# Tuning a nanobody against rice phosphopantothenate--cysteine ligase 2

A methionine sits on a helix of rice phosphopantothenate--cysteine ligase 2, at a site it shares with alanines, aspartates and arginines. This enzyme is the target for a series of nanobody variants, each compared with the best so far, called the working design. All structures and changes in binding here come from computation, not from measurement.

Target sequence: MAADPTTGGGEAESFFRAAPPLRDQDRVAGDLADFVARHSGSGGGGRLAGVVCVTSGGTTVPLEQRCVRYIDNFSSGQRGAASTEYFLKAGYAVIFIYRRGSKQPYCRFLPEDSFLDLFELGEESDIQVPESHAAVVKTAIRNYRKAIDEGLLLKLPFTTIFEYLQLLQMVGTAMNCLGRQGMFYLAAAVSDFYVPWESMAKHKIESASGPLNMQLNQVPKMLFILRKQWAPSAFCVSFKLETDPDILLQKAEAALRKYGMNVVVANELANYKDVVVMVTSNGRTTVRRPSKEDDVEEQLIDLLVEMHSEHIMQLNQDVHKLT

Starting nanobody: EVQLVESGGGVVQPGGSLRLSCAASGFTFNHHTLYWYRQAAGIERELIASIMDYKTTKYVDSVKGRFTISRDNSENTMYLQMNSLRAEDTGLYYCATPYWKEGKWEDVWGQGTLVTVSS

The predicted pose of the binder on its target:
Amino acid sequence: MAADPTTGGGEAESFFRAAPPLRDQDRVAGDLADFVARHSGSGGGGRLAGVVCVTSGGTTVPLEQRCVRYIDNFSSGQRGAASTEYFLKAGYAVIFIYRRGSKQPYCRFLPEDSFLDLFELGEESDIQVPESHAAVVKTAIRNYRKAIDEGLLLKLPFTTIFEYLQLLQMVGTAMNCLGRQGMFYLAAAVSDFYVPWESMAKHKIESASGPLNMQLNQVPKMLFILRKQWAPSAFCVSFKLETDPDILLQKAEAALRKYGMNVVVANELANYKDVVVMVTSNGRTTVRRPSKEDDVEEQLIDLLVEMHSEHIMQLNQDVHKLT
Amino acid sequence: EVQLVESGGGVVQPGGSLRLSCAASGFTFNHHTLYWYRQAAGIERELIASIMDYKTTKYVDSVKGRFTISRDNSENTMYLQMNSLRAEDTGLYYCATPYWKEGKWEDVWGQGTLVTVSS
């Protein structure tokens, strides 16, 4: 007789079973376990405001196992990198899951194509930073070194949708022990479709004159699994980015209800640096930067930290100590 | 087949010393934070010390200054040097580490090594 027809793998279990091994899995797992342990159990009586997992950049979908070609869900990583800086300023420890090559915390001002313009050779071939950049570079170095040296920033790189979801599972389940002190800030641009690993093994992409046909499977709805299984007590923030403002808030409100998010941050592509709308069960809050020289993320993070602090202090959470 | 095995426990007089070892098999300690716990009779297990891969250490107040945790990744072994032992240090000592496999975090525990401090 068949056992229970509802047992066995769901789409998520099948996805992970079939995924290629995570690069450097043992090192990543060890670093993550160390980081979570460092910031759990209060190591000093309330000095830490919380622990947040920030996802940043965009995933790729490989088309070949020896991946030369891929489908890219592009994101520069600006939102995630800037938000990480403000979370660190607010006293959070940050796990930064980021696309390789995307914007990095404290490095957003760096010229991508002209990096060497930040340096010059001085006397005796000493490396120097020109006076025009010195103050900015000095501040960035101090902030970055403080975050790393004090163990407040853990950076976990990805490129593919497989790596991203494997990292999210590992981090999501590890952060469960933090309960309400954990936050997820899911700003990465995540692919909706992927090529199954076995399908890639059977396809040599030929340069013949015919059209290329590929089967794309839907990526499992990992926000639902994160919210329901991996870290159900955590404060969860997701993002909606749309080109069509007529559907943006409708989709943000639908996502809030469907996945049980605490906040959905609604963005319009045309002005996402200037304004966002925070959608909660209590309504909508518009956040605007004061000027083009300011980050919208500063006020966004201030508000999220306040909401997260309230989430942590709610007495209606079932705590086994109240029995 | 992932396993931790403690050794080095025994009977010692108050003020004495012992050195415990924890050896891994089926995996390597590289990149793991390693923990020592102890359990006195009738009491819950108590975390007493931890050591990160970069050798940052932490201790509970009751053992700080008396116990020293260390690791040798090339020997796949962690140690606990216990000095100035007291009667209240009597208990079963376990090593542990979180381990990630097949989509789950699981704690790997040893079977424990008994430390008895008695006059």

In the starting model, the binder's CDR3 loop covers that methionine, target M170, while CDR1 and CDR2 lie along the helical stretch from target R27 to R38. Residues are numbered sequentially along each chain, not by an antibody scheme.

## 1. H31->E

Binder H31, in CDR1, rests against target R27 and G30. With glutamate there, the design comes out behind in the prediction, so the starting sequence stays. The model finds no reliable pose. An acid near an arginine might look attractive, but the packing of the histidine ring probably matters more.

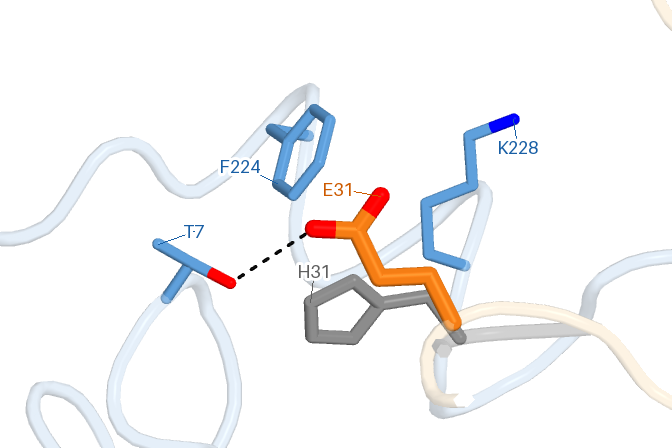
H31->E with the old binder laid onto the new pose, showing the old side chain in gray, the new in orange and target T7, F224 and K228 in blue. The close-ups each come from a single predicted structure, whose polar contacts are dashed; only those that persist from model to model count as bonds in the text.

## 2. W105->V

In CDR3, W105 contacts target A29, L32, A33, M170, T173 and A174, and hydrogen-bonds to T173 and the M170 backbone. By the model, the valine version is less likely to bind. Its placement becomes uncertain, plausibly because valine is too small to cover this patch and has no side-chain hydrogen-bond donor.

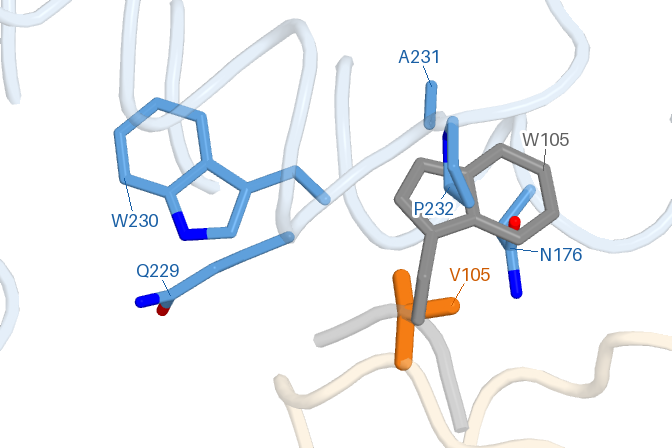
W105->V with the old binder laid onto the new pose, near target N176, W230 and P232.

## 3. T33->V

Binder T33, in CDR1, makes a hydrogen bond to target D34. Valine comes out ahead in the prediction and enters the working design.

V33 gives up that bond and packs against target A33, D34 and A37. Nearby, binder M52 reaches target A37, and the backbone of binder D53 bonds to target D34. Valine resembles threonine with a methyl in place of the hydroxyl, which probably suits a surface flanked by alanines.

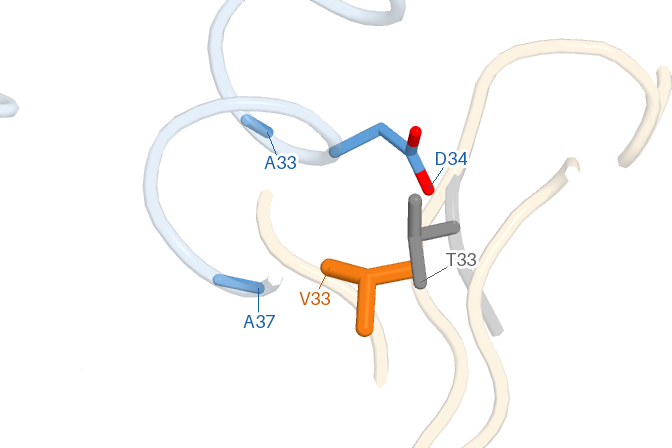
T33->V beside target A33, D34 and A37.

## 4. H32->W + W105->L

H32, in CDR1, touches target G30, while binder W105 covers the patch around target M170. This pair falls far behind in the prediction and is dropped. No dependable pose emerges. Given design 2, the loss of W105 is the likelier cause, although the swaps are not separated here.

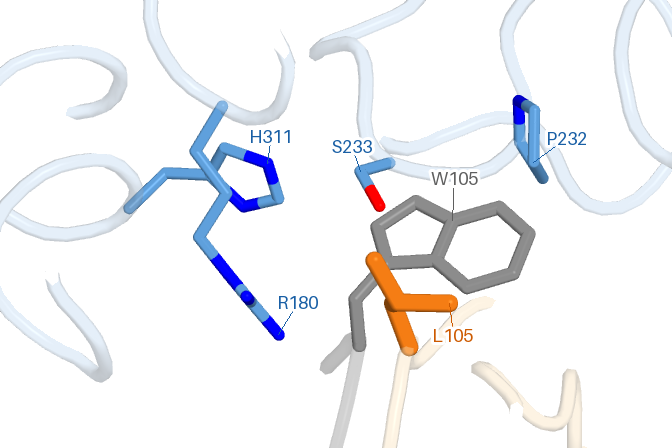
W105->L with the old binder laid onto the new pose, near target R180, P232 and H311.

## 5. G103->F

G103, in CDR3, only grazes target Q169. The model rates the phenylalanine design less likely to bind, so glycine stays.

F103 reaches target F16 and R17, but the pose shifts. Although CDR1 gains some packing, binder H31 loses its hold on target D31, and binder K58 approaches the similarly positive target R38. The added ring seems to cost more elsewhere than it gains locally.

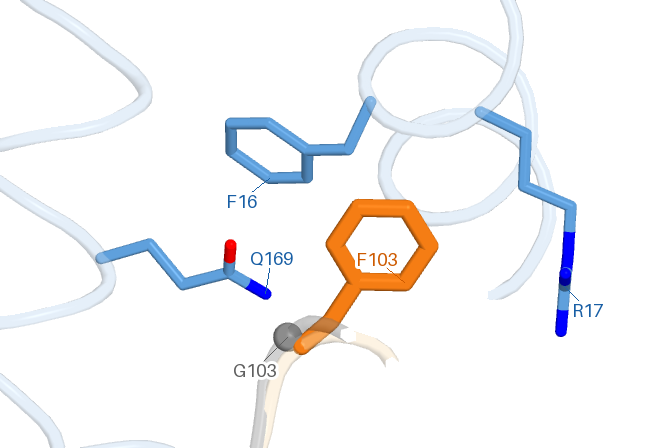
G103->F with target F16, R17 and Q169.

## 6. H32->W + Y35->V

Both swaps are in CDR1, where H32 meets target G30 and Y35 brushes target A37. The design trails in the prediction, and neither swap is kept.

W32 still touches G30 and adds a hydrogen bond to the target's D26 backbone, while V35 makes no lasting contact. Binder H31 again loses target D31, and binder V33 leaves target A33, though its backbone bonds to D34. Either the added bulk or the missing tyrosine could be disturbing the loop.

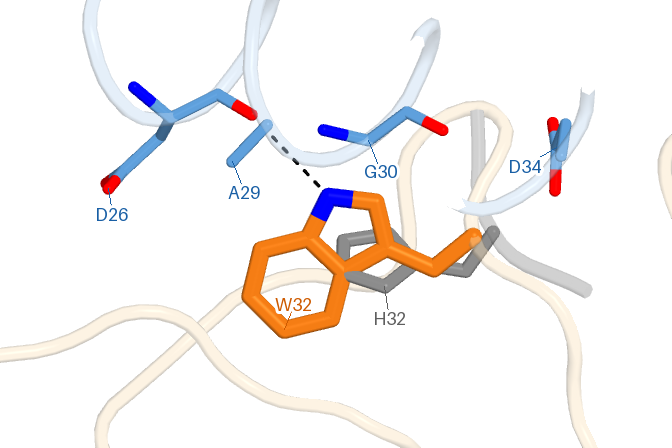
H32->W with target D26, A29, G30 and D34.

## 7. H32->Y + Y54->E

Binder H32 lies against target G30, and Y54, in CDR2, lies against target R38. Together these swaps make binding more likely, by the model, and both join the working design.

Y32 packs against target D26 and G30 and hydrogen-bonds to both the side chain and backbone of D26. E54 has no stable partner on the target. Binder T28 also gains bonds to D26, and binder T56 bonds to target R38. The contacts suggest that tyrosine helps by pairing a flat ring with a donor for the aspartate, but neither swap is tested alone.

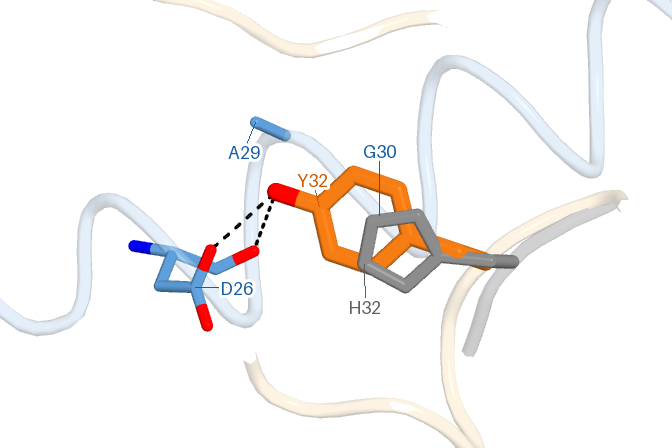
H32->Y with target D26, A29 and G30.

## 8. Y32->H + W105->Y

Binder Y32 bonds to target D26, and binder W105 to target M170 and T173. Replacing both puts the design far behind in the prediction, with no trustworthy pose. Histidine may be too short to reach D26, and tyrosine may not match the shape of tryptophan's fused rings. Their shares of the loss are unknown.

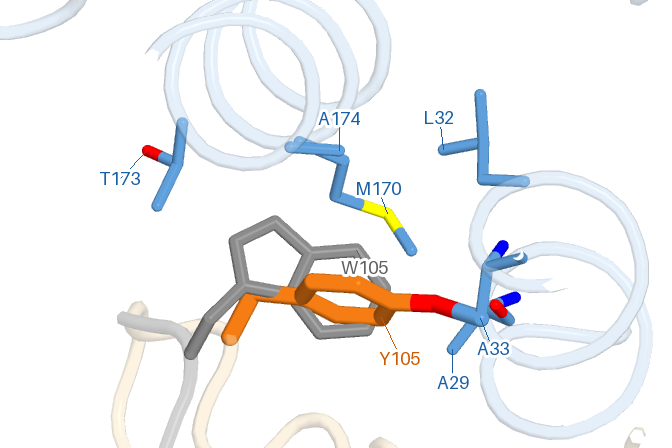
W105->Y with target A29, L32, A33, M170, T173 and A174.

## 9. Y32->H + W100->M

The same swap at Y32 now accompanies one at CDR3's W100, which spans target Q25, A29, Q169 and M170. Binding is much less likely, by the model, and the nanobody cannot be placed with confidence. Flexible methionine may be a poor substitute for a broad ring bridging helices, though losing Y32 could also be responsible.

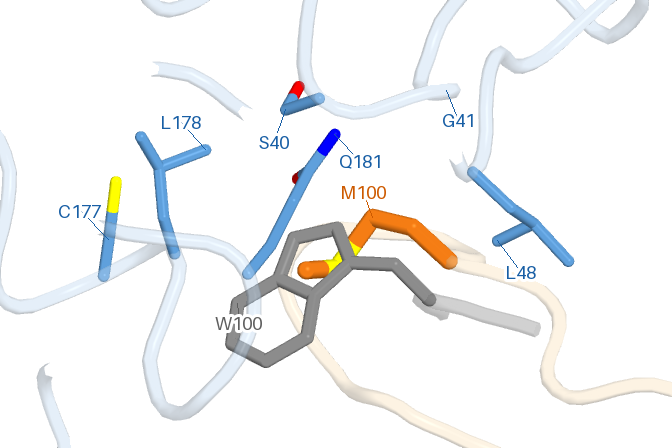
W100->M with the old binder laid onto the new pose, near target S40, L48 and L178.

## 10. Y32->H + P98->S

Here Y32, the partner of target D26, changes along with P98, a CDR3 residue in light contact with target A33. The prediction puts this design far behind, and the working design stands. The pose is again uncertain. Proline restricts the backbone and may help shape CDR3, but its role cannot be separated from that of Y32.

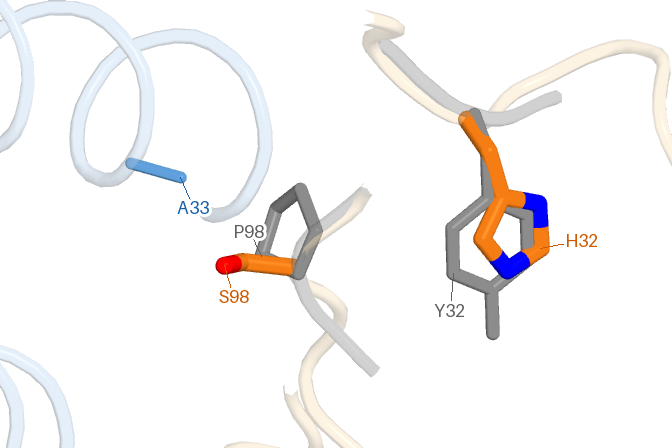
Y32->H + P98->S with the old binder laid onto the new pose, showing target A33.

## 11. M52->F

M52, in CDR2, lies across target D34, A37 and R38. Phenylalanine comes out far ahead in the prediction and is carried forward.

F52 touches the same target residues. Elsewhere the changes are mixed: binder Y32 gains target A29 and binder D53 packs against target D34, but D53 also nears the negative target D31, and binder V33 and K58 lose contacts. These shifts do not explain so large a gain. A rigid, flat ring may simply fit the helix surface better than a flexible chain.

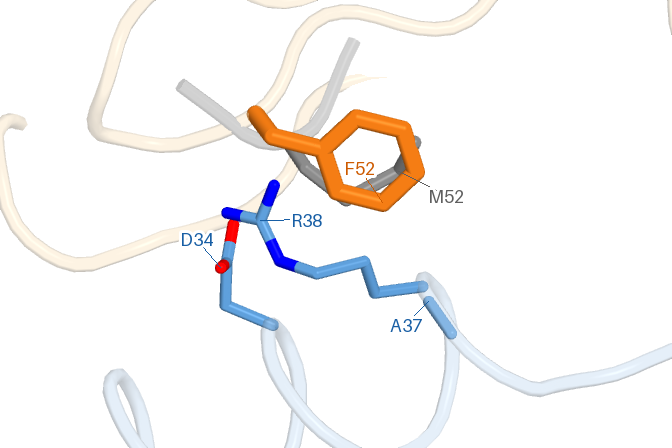
M52->F against target D34, A37 and R38.

## 12. W105->V

With F52 in place, binder W105 still covers the patch from target A29 to A33 and around M170. Valine leaves the design much less likely to bind, by the model, and is rejected. No convincing pose remains, suggesting that the gains in CDR1 and CDR2 cannot replace this tryptophan.

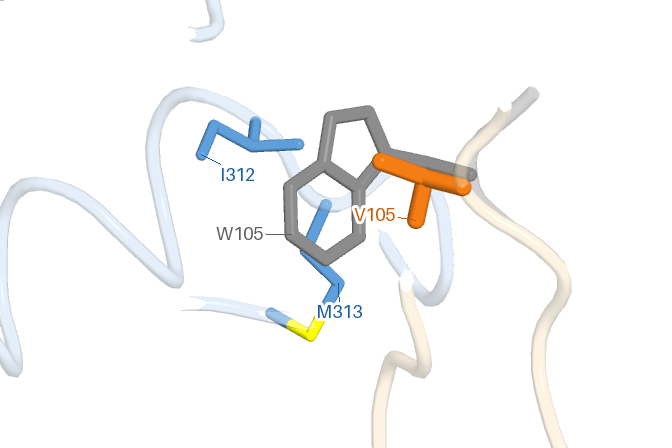
W105->V with the old binder laid onto the new pose, near target I312 and M313.

## 13. F27->H

F27, in CDR1, makes only glancing contact with target D26. The prediction comes out about level, and the working design keeps phenylalanine.

H27 touches D26 just as lightly. Binder T28 loses its bonds to D26 and binder H31 its packing with target D31, while binder K58 bonds to the target's A37 backbone. Position 27 is probably too peripheral for this swap to matter much.

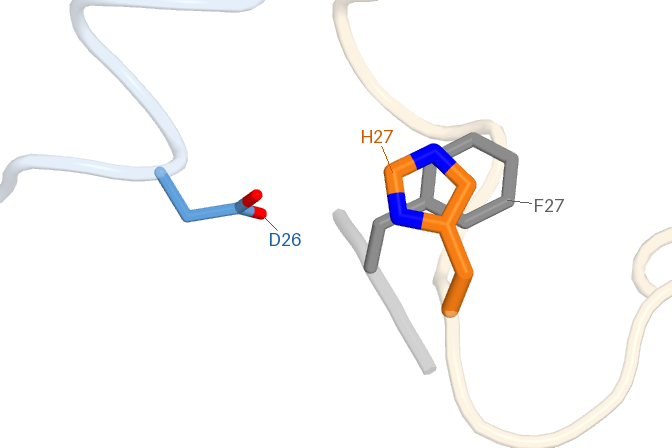
F27->H beside target D26.

## 14. K58->L

K58, in CDR2, hydrogen-bonds to the backbone of target R38. Leucine slips slightly behind in the prediction, so lysine stays.

L58 touches target G43 instead. Binder D53 loses its backbone bond to target D34, but is also relieved of its closeness to the target's acids. The small deficit may reflect lost hydrogen bonds, partly offset by reduced repulsion.

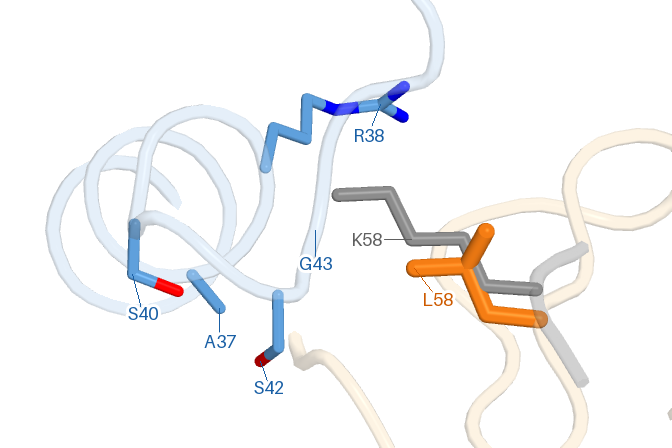
K58->L with target A37, R38, S40, S42 and G43.

## The resulting nanobody

Design 11 is the overall best. It carries H32->Y + T33->V + M52->F + Y54->E and comes out far ahead of the start in the prediction, with a confidently modelled interface.

Final sequence: EVQLVESGGGVVQPGGSLRLSCAASGFTFNHYVLYWYRQAAGIERELIASIFDEKTTKYVDSVKGRFTISRDNSENTMYLQMNSLRAEDTGLYYCATPYWKEGKWEDVWGQGTLVTVSS

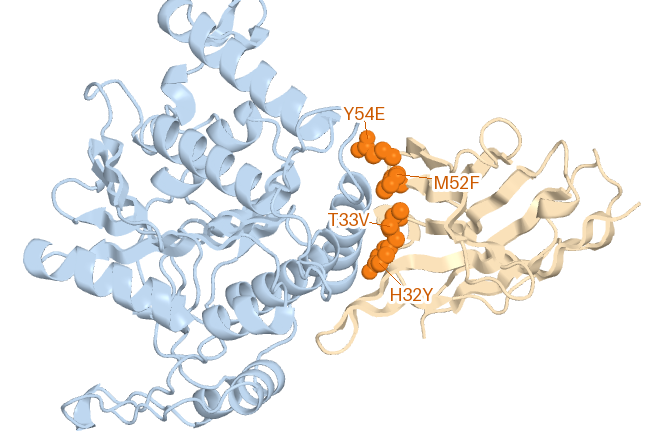
The whole final complex, with the target pale blue, the binder pale orange and side chains that differ from the start as orange spheres.

## What this target wants

The predictions favor large aromatic side chains around target M170. Binder W105 is the clearest case, combining broad packing with hydrogen bonds, and every design that replaces it falls behind. W100 and P98 look worth keeping too, although each is changed only alongside Y32.

Along the target helix from D26 to R38, the model prefers a small nonpolar valine at binder position 33 and a phenylalanine ring at 52. It favors histidine over glutamate at binder position 31, next to target D31. Tyrosine at 32 appears to suit target D26, with the caveat that it arrives together with E54. Lysine at 58 has a slight edge over leucine, while position 27 accepts either ring tried.

The predictions argue against shrinking W105, putting an acid at binder position 31 or adding a bulky ring at 103, where new contacts come with a shifted pose.